The target was a type II toxin-antitoxin system HicB family antitoxin from Bifidobacterium.

Target sequence: MKKLKKIKAICRRSDNWWAIEVPEIPGLYTQARRLDQVEDEVRDAARMLGVAPIEIQIDVRIDDDTRQMVDELFAKRTEARKAQEEASRLTRSAVVALRGKGLTVRDVEAMTGVSPQRVSALQHA

Starting nanobody, numbered sequentially rather than by an antibody scheme: DVQLVESGGGLVNPGGSLRLSCAASGRTSSDYALGWFRQAPGKEREFVVAIKRSGSTYDAVSLEGRFTISRDNAKNTVYLQINSLRPEDTAVYYCASLYARGSIIFPSPSSALYWGQGTLVTVSS

Predicted starting complex, target first:
Amino acid sequence: MKKLKKIKAICRRSDNWWAIEVPEIPGLYTQARRLDQVEDEVRDAARMLGVAPIEIQIDVRIDDDTRQMVDELFAKRTEARKAQEEASRLTRSAVVALRGKGLTVRDVEAMTGVSPQRVSALQHA
Amino acid sequence: DVQLVESGGGLVNPGGSLRLSCAASGRTSSDYALGWFRQAPGKEREFVVAIKRSGSTYDAVSLEGRFTISRDNAKNTVYLQINSLRPEDTAVYYCASLYARGSIIFPSPSSALYWGQGTLVTVSS
Repeated sequence: MKKLKKIKAICRRSDNWWAIEVPEIPGLYTQARRLDQVEDEVRDAARMLGVAPIEIQIDVRIDDDTRQMVDELFAKRTEARKAQEEASRLTRSAVVALRGKGLTVRDVEAMTGVSPQRVSALQHA
Repeated sequence: DVQLVESGGGLVNPGGSLRLSCAASGRTSSDYALGWFRQAPGKEREFVVAIKRSGSTYDAVSLEGRFTISRDNAKNTVYLQINSLRPEDTAVYYCASLYARGSIIFPSPSSALYWGQGTLVTVSS
């Protein structure tokens, strides 16, 4: 059994299946219904060709329109995560400042929407 | 917040090798991969390679195996070994923290939460 350190499974959509090609193993072409099945299908096909890959990188090849849609999704999720992190920092700063001015935990809740329990927790951080 | 600091760039002859380092500091989660992008003069920033905390790697198909990423979890540092350098590898190399969901990384600049300042690699013609 010939061992390979790392191979790439190039996956392209064909009707309702993922067509799989592995350039590092000549003659290896297989398919899978779902992406989570690709590794097992590739290992099975490679074994029949006398090859045992250690690591398999799954490369999903899709049309430009679909790729752009996925990229926009991740861009928006990245923006949202950054905004949430900023809001958390601002919340801590506001709570500390308002409590330092003598506002009660209930007044801080009224002004910020942060529960009294969380106001107390943020002060001890 | 995560800080990423690159080092190891410089001027090299064609066919030579270079090792870039990226030290990560701050809070990181298991959901993030660390990786490298590069931006050649006049071109868009492009994905080079990434590595998960688990050690699994993802590289761009066009790199022909000349780029190897590794990780030292104890130092929270990733390394990029670049071999057989060509003039077209001349670029600013950026370390990035990539937000990944699921088992497949979709490596584009829009998935990066944090960027390093970049380190310049110049391959003489």

All structures and binding outcomes described here were computed, not measured.

## Round 1

The nanobody replacements Y58L, R101G and S108D were together predicted to be very harmful. Y58 in CDR2 had rested against target Q57, and S108 in CDR3 had grazed target D71, which an aspartate might repel. No reliable binding arrangement emerged, so the cause remained uncertain.

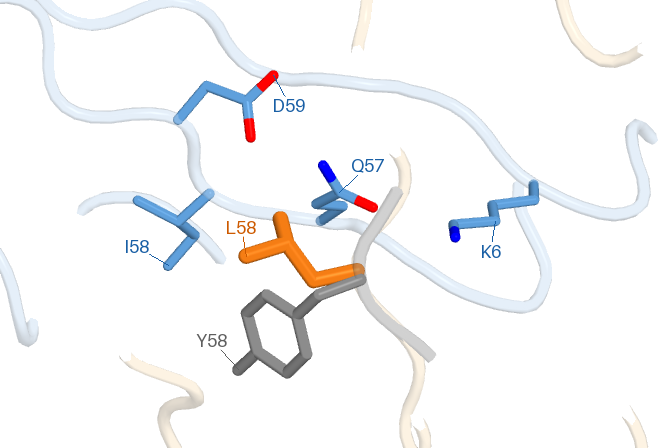
Y58L, overlaid on the earlier pose near target Q57 and I58, with the old side chain gray, the new orange and target residues blue. Here and below, any dashes link polar atoms that lie close in one sampled model; only those that persist from model to model count as bonds in the text.

## Round 2

With D59V and I104P, predicted affinity was far lower. The complex could not be modelled confidently. Valine could not keep the salt bridges from binder D59 to target K6 and K8, while proline may have distorted CDR3 where I104 had met target L35.

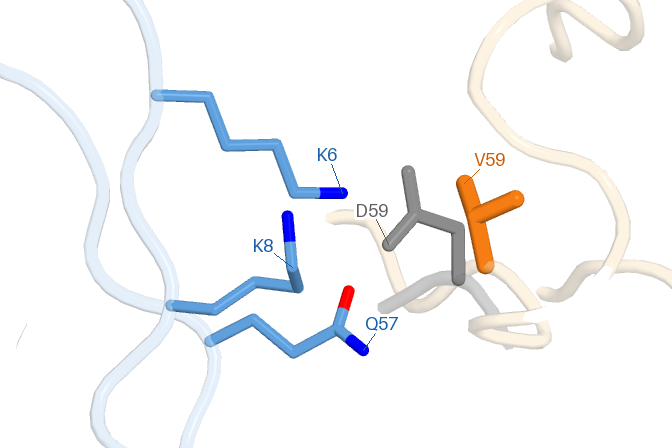
D59V beside target K6, K8 and Q57.

## Round 3

Y58F and F106L were predicted to be helpful and formed the new baseline. Binder F58 kept the contact with target Q57 without a hydroxyl. Position 106 left target V70 and F74 for V60, and binder S103 gained a backbone hydrogen bond with target I58. The smaller leucine may have let CDR3 settle against this strand, although neither replacement was tested alone.

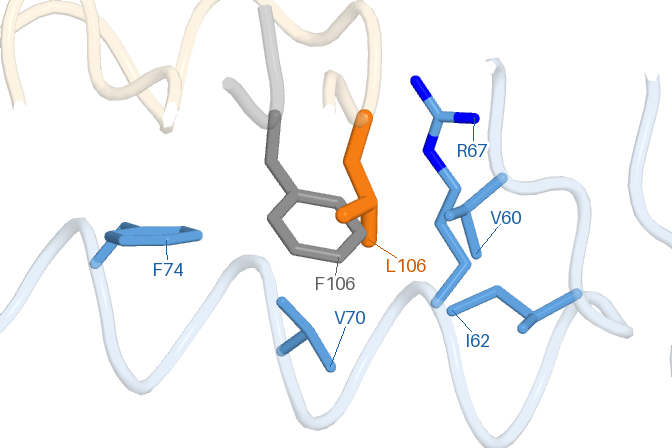
F106L among target V60, R67, V70 and F74.

## Round 4

Predicted affinity was lower with Y32F and S110P. Binder F32, in CDR1, only brushed target R81. P110 kept the contact with target D71, reached A75 and made a backbone hydrogen bond to T78. However, packing against target K8, I10 and I58 was lost, perhaps outweighing these gains.

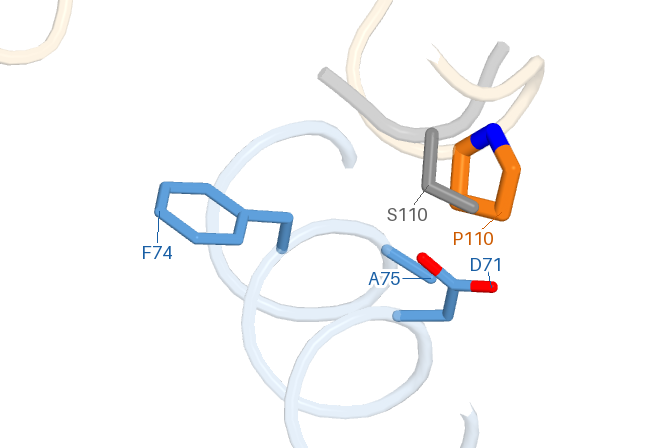
S110P beside target D71, F74 and A75.

## Round 5

Pairing S110P with L113V was predicted to be harmful. Binder L113 had lain against target R81 and hydrogen-bonded to it through the backbone, whereas the shorter valine met T78. Proline again added helix contacts, but packing against target K8 and I10 disappeared, as did that between binder Y99 and target F74.

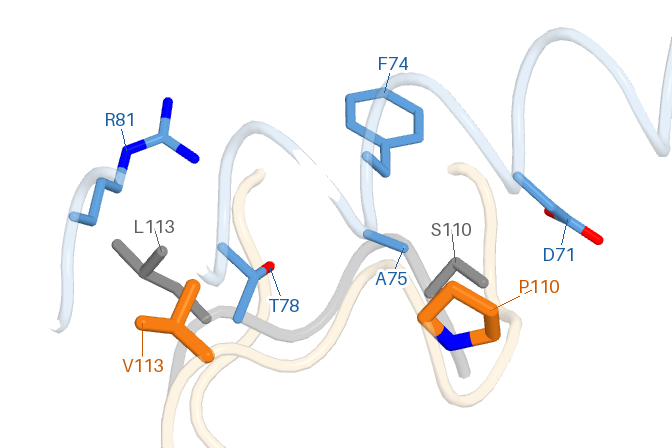
S110P and L113V along target D71, F74, T78 and R81.

## Round 6

D59L and P107N gave a much lower predicted affinity. No dependable pose was found. Binder P107 had touched the target only lightly but may have shaped CDR3. Leucine, like valine before it, removed the charge facing target K6 and K8, suggesting that a hydrophobic residue suited this site poorly.

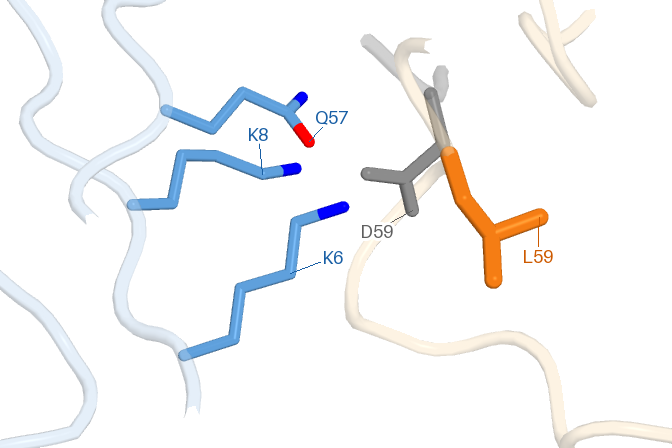
D59L beside target K6, K8 and Q57.

## Round 7

The combination of Y32F and L113V was predicted to be harmful. Binder F32 lay against target R81, while position 113 moved from R81 to T78 and K82. Binder I105 lost its backbone hydrogen bond with target V60, so the new helix contacts may have come at the expense of strand pairing.

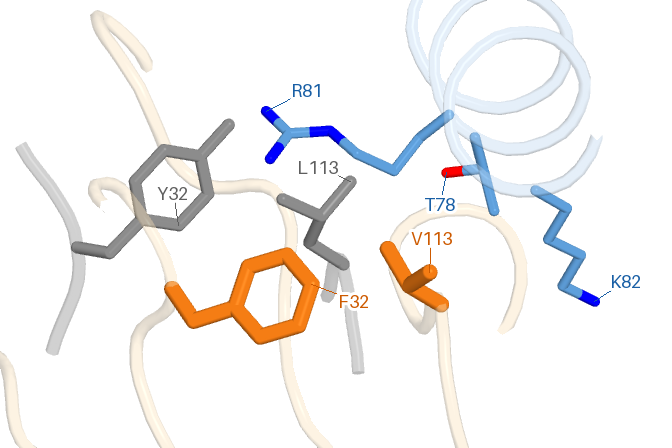
L113V and Y32F near target T78, R81 and K82.

## Round 8

Reverting F58Y while introducing L113A left predicted affinity lower. Tyrosine still contacted target Q57. Alanine offered little surface in place of leucine's contact with target R81, though its backbone bonded to K82. The nanobody also shifted, losing its packing against target K8 and I10.

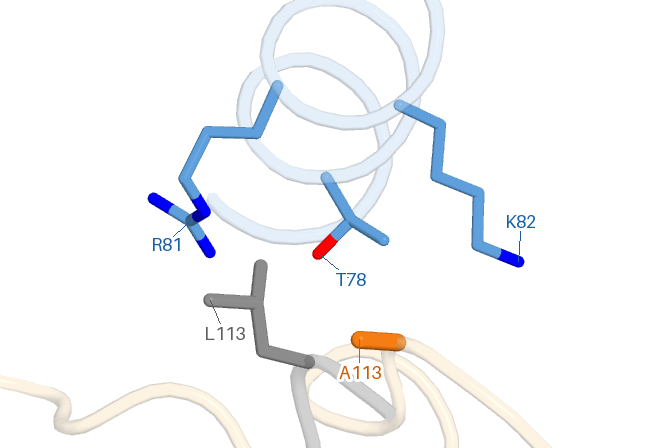
L113A near target T78, R81 and K82.

## Round 9

S103P, S111I and Y114W were together predicted to be harmless, with no clear gain, and were not kept. Proline, which lacks a backbone NH, lost the bond to target I58. Binder I111 still met target F74, and W114 touched target E85 without tyrosine's hydrogen bond. A new salt bridge from binder D1 to target R89 may have compensated.

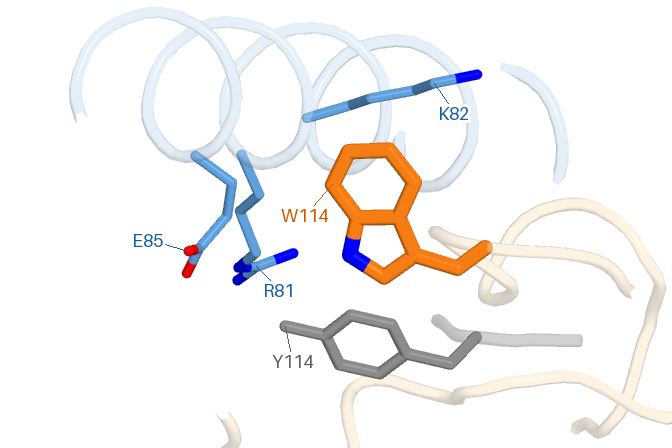
Y114W beside target R81, K82 and E85.

## Round 10

S103A, P107S and S108E were predicted to be strongly harmful. The model could not place the nanobody reliably. Binder S108 had hydrogen-bonded to target D71, where glutamate would bring like charges together. Losing the rigid P107 was another possible cause, whereas position 103 had already tolerated a replacement.

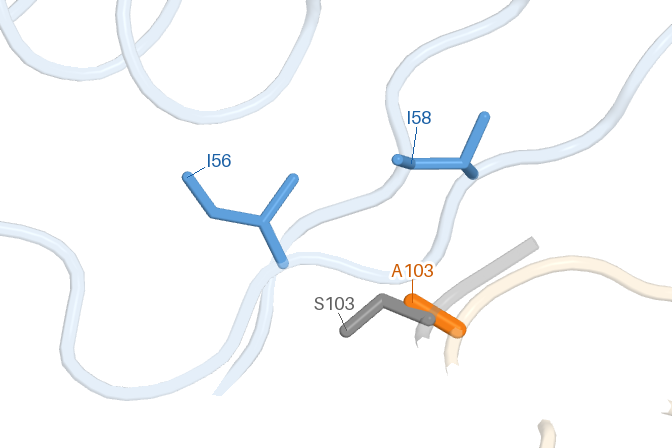
S103A beside target I56 and I58.

## Round 11

Predicted affinity was far lower for T57D, I105H and P107E. No trustworthy complex resulted. Binder T57 had hydrogen-bonded to target K6 and E55, and aspartate might repel the latter. Binder I105 had paired its backbone with target I58 and V60, an arrangement that histidine or the loss of P107 could have disturbed.

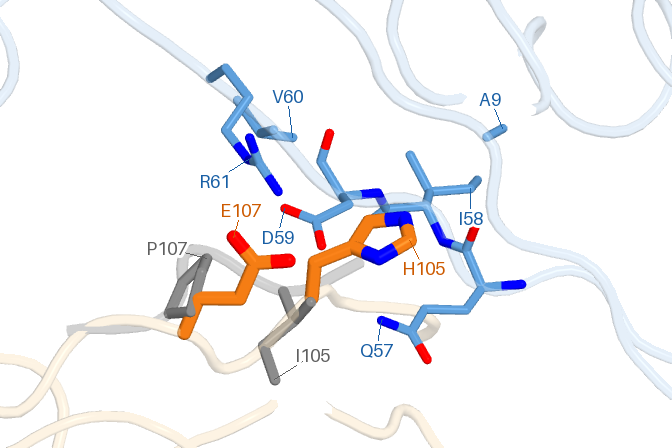
I105H and P107E overlaid on the earlier pose, along target Q57 to R61.

## Round 12

S103G with S110P left predicted affinity essentially unchanged, and the baseline stayed. Glycine gave up the contacts with target I58, while proline added one with target A75 and binder L106 reached target R67. Gains on the helix plausibly balanced losses on the strands.

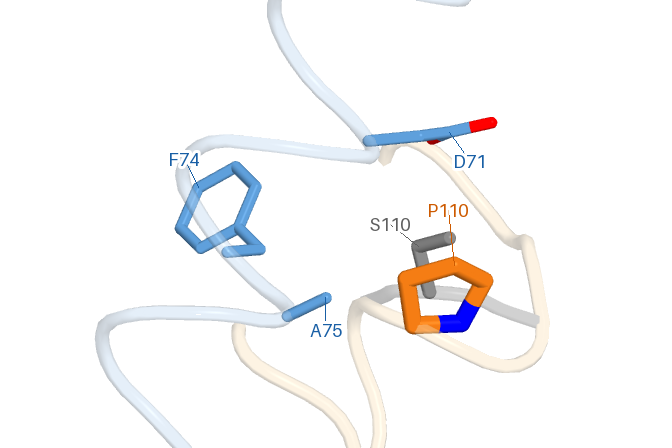
S110P beside target D71, F74 and A75.

## Round 13

F58S, S103L and L113H were predicted to be very harmful. The binding mode became uncertain. Serine removed the ring that had lain against target Q57, histidine put a polar ring where leucine had met target R81, and L103 added bulk beside target I58. Their effects could not be separated.

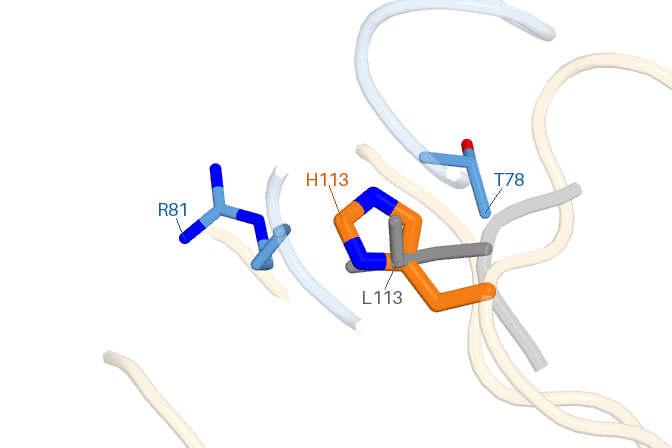
L113H near target T78 and R81.

## Round 14

Predicted affinity was higher with L98V and S110P, and both entered the baseline. Binder position 98 made no steady target contact before or after, and P110 touched target D71 as serine had. Binder L106 gained a backbone hydrogen bond to target R67. The contacts explained little, but since earlier S110P combinations had not helped, valine may have acted through the shape of CDR3.

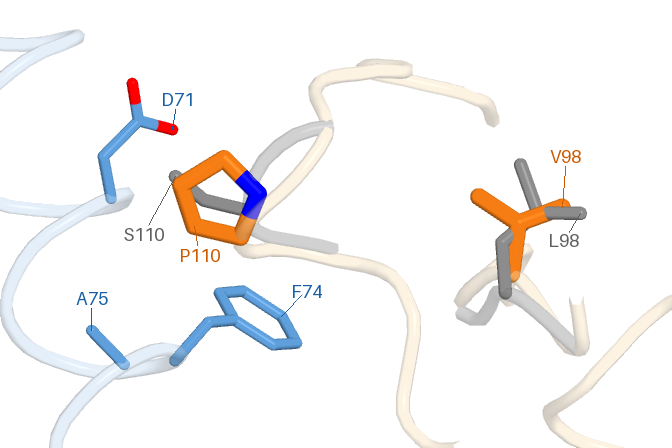
S110P and L98V, shown with target D71, F74 and A75.

## Round 15

R101F, S103G and L113V were predicted to be helpful and were carried forward. Binder R101 had lacked a steady partner, whereas phenylalanine settled against target F74, a plausible aromatic gain. G103 lost its contacts with target I56 and I58, and V113 exchanged target R81 for a backbone bond to K82. Binder Y32 now hydrogen-bonded to R81. Neither S103G nor L113V had featured in an earlier gain, which pointed to F101 without isolating it.

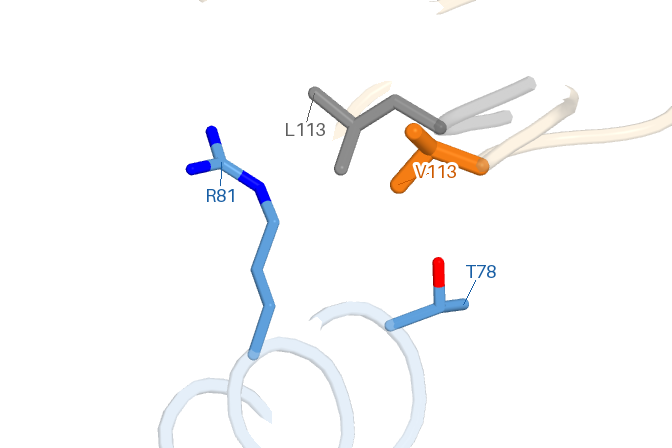
L113V near target T78 and R81.

## What the predictions favored

The best design combined Y58F, L98V, R101F, S103G, F106L, S110P and L113V. Its predicted affinity was far higher than at the start, although its interface was modelled with only moderate confidence.

Final sequence: DVQLVESGGGLVNPGGSLRLSCAASGRTSSDYALGWFRQAPGKEREFVVAIKRSGSTFDAVSLEGRFTISRDNAKNTVYLQINSLRPEDTAVYYCASVYAFGGIILPSPPSAVYWGQGTLVTVSS

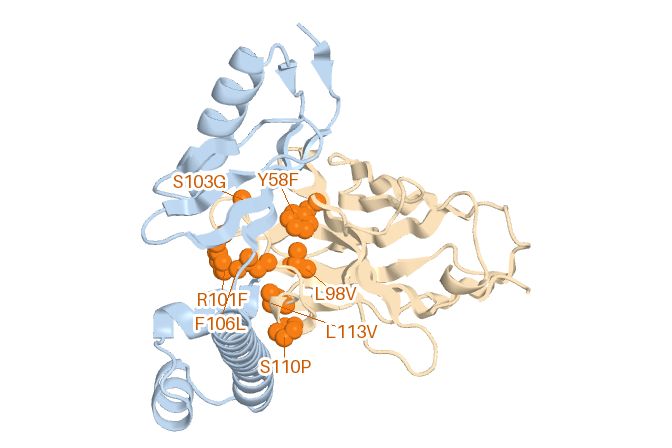
The final complex, with the target pale blue, the binder pale orange and side chains differing from the start as orange spheres.

On the target's strands, the predictions favored an acidic binder D59 facing K6 and K8, a hydrogen-bonding T57 beside K6 and E55, and an aromatic residue at 58 against Q57. Aliphatic binder residues I104 and L106 covered target I58 and V60.

On the helix, they favored aromatic binder residues Y99 and F101 around target F74, with a neutral S108 and a compact P110 beside target D71. The binder's tyrosines Y32 and Y114 supplied hydrogen bonds to target R81, and Y114 also to E85, although a tryptophan at 114 was tolerated in one combination.

The predictions argued against hydrophobic residues at binder position 59, acids at 108, non-aromatic residues at 58 and replacement of P107. Each appeared only alongside other replacements, so these cautions remained inferences.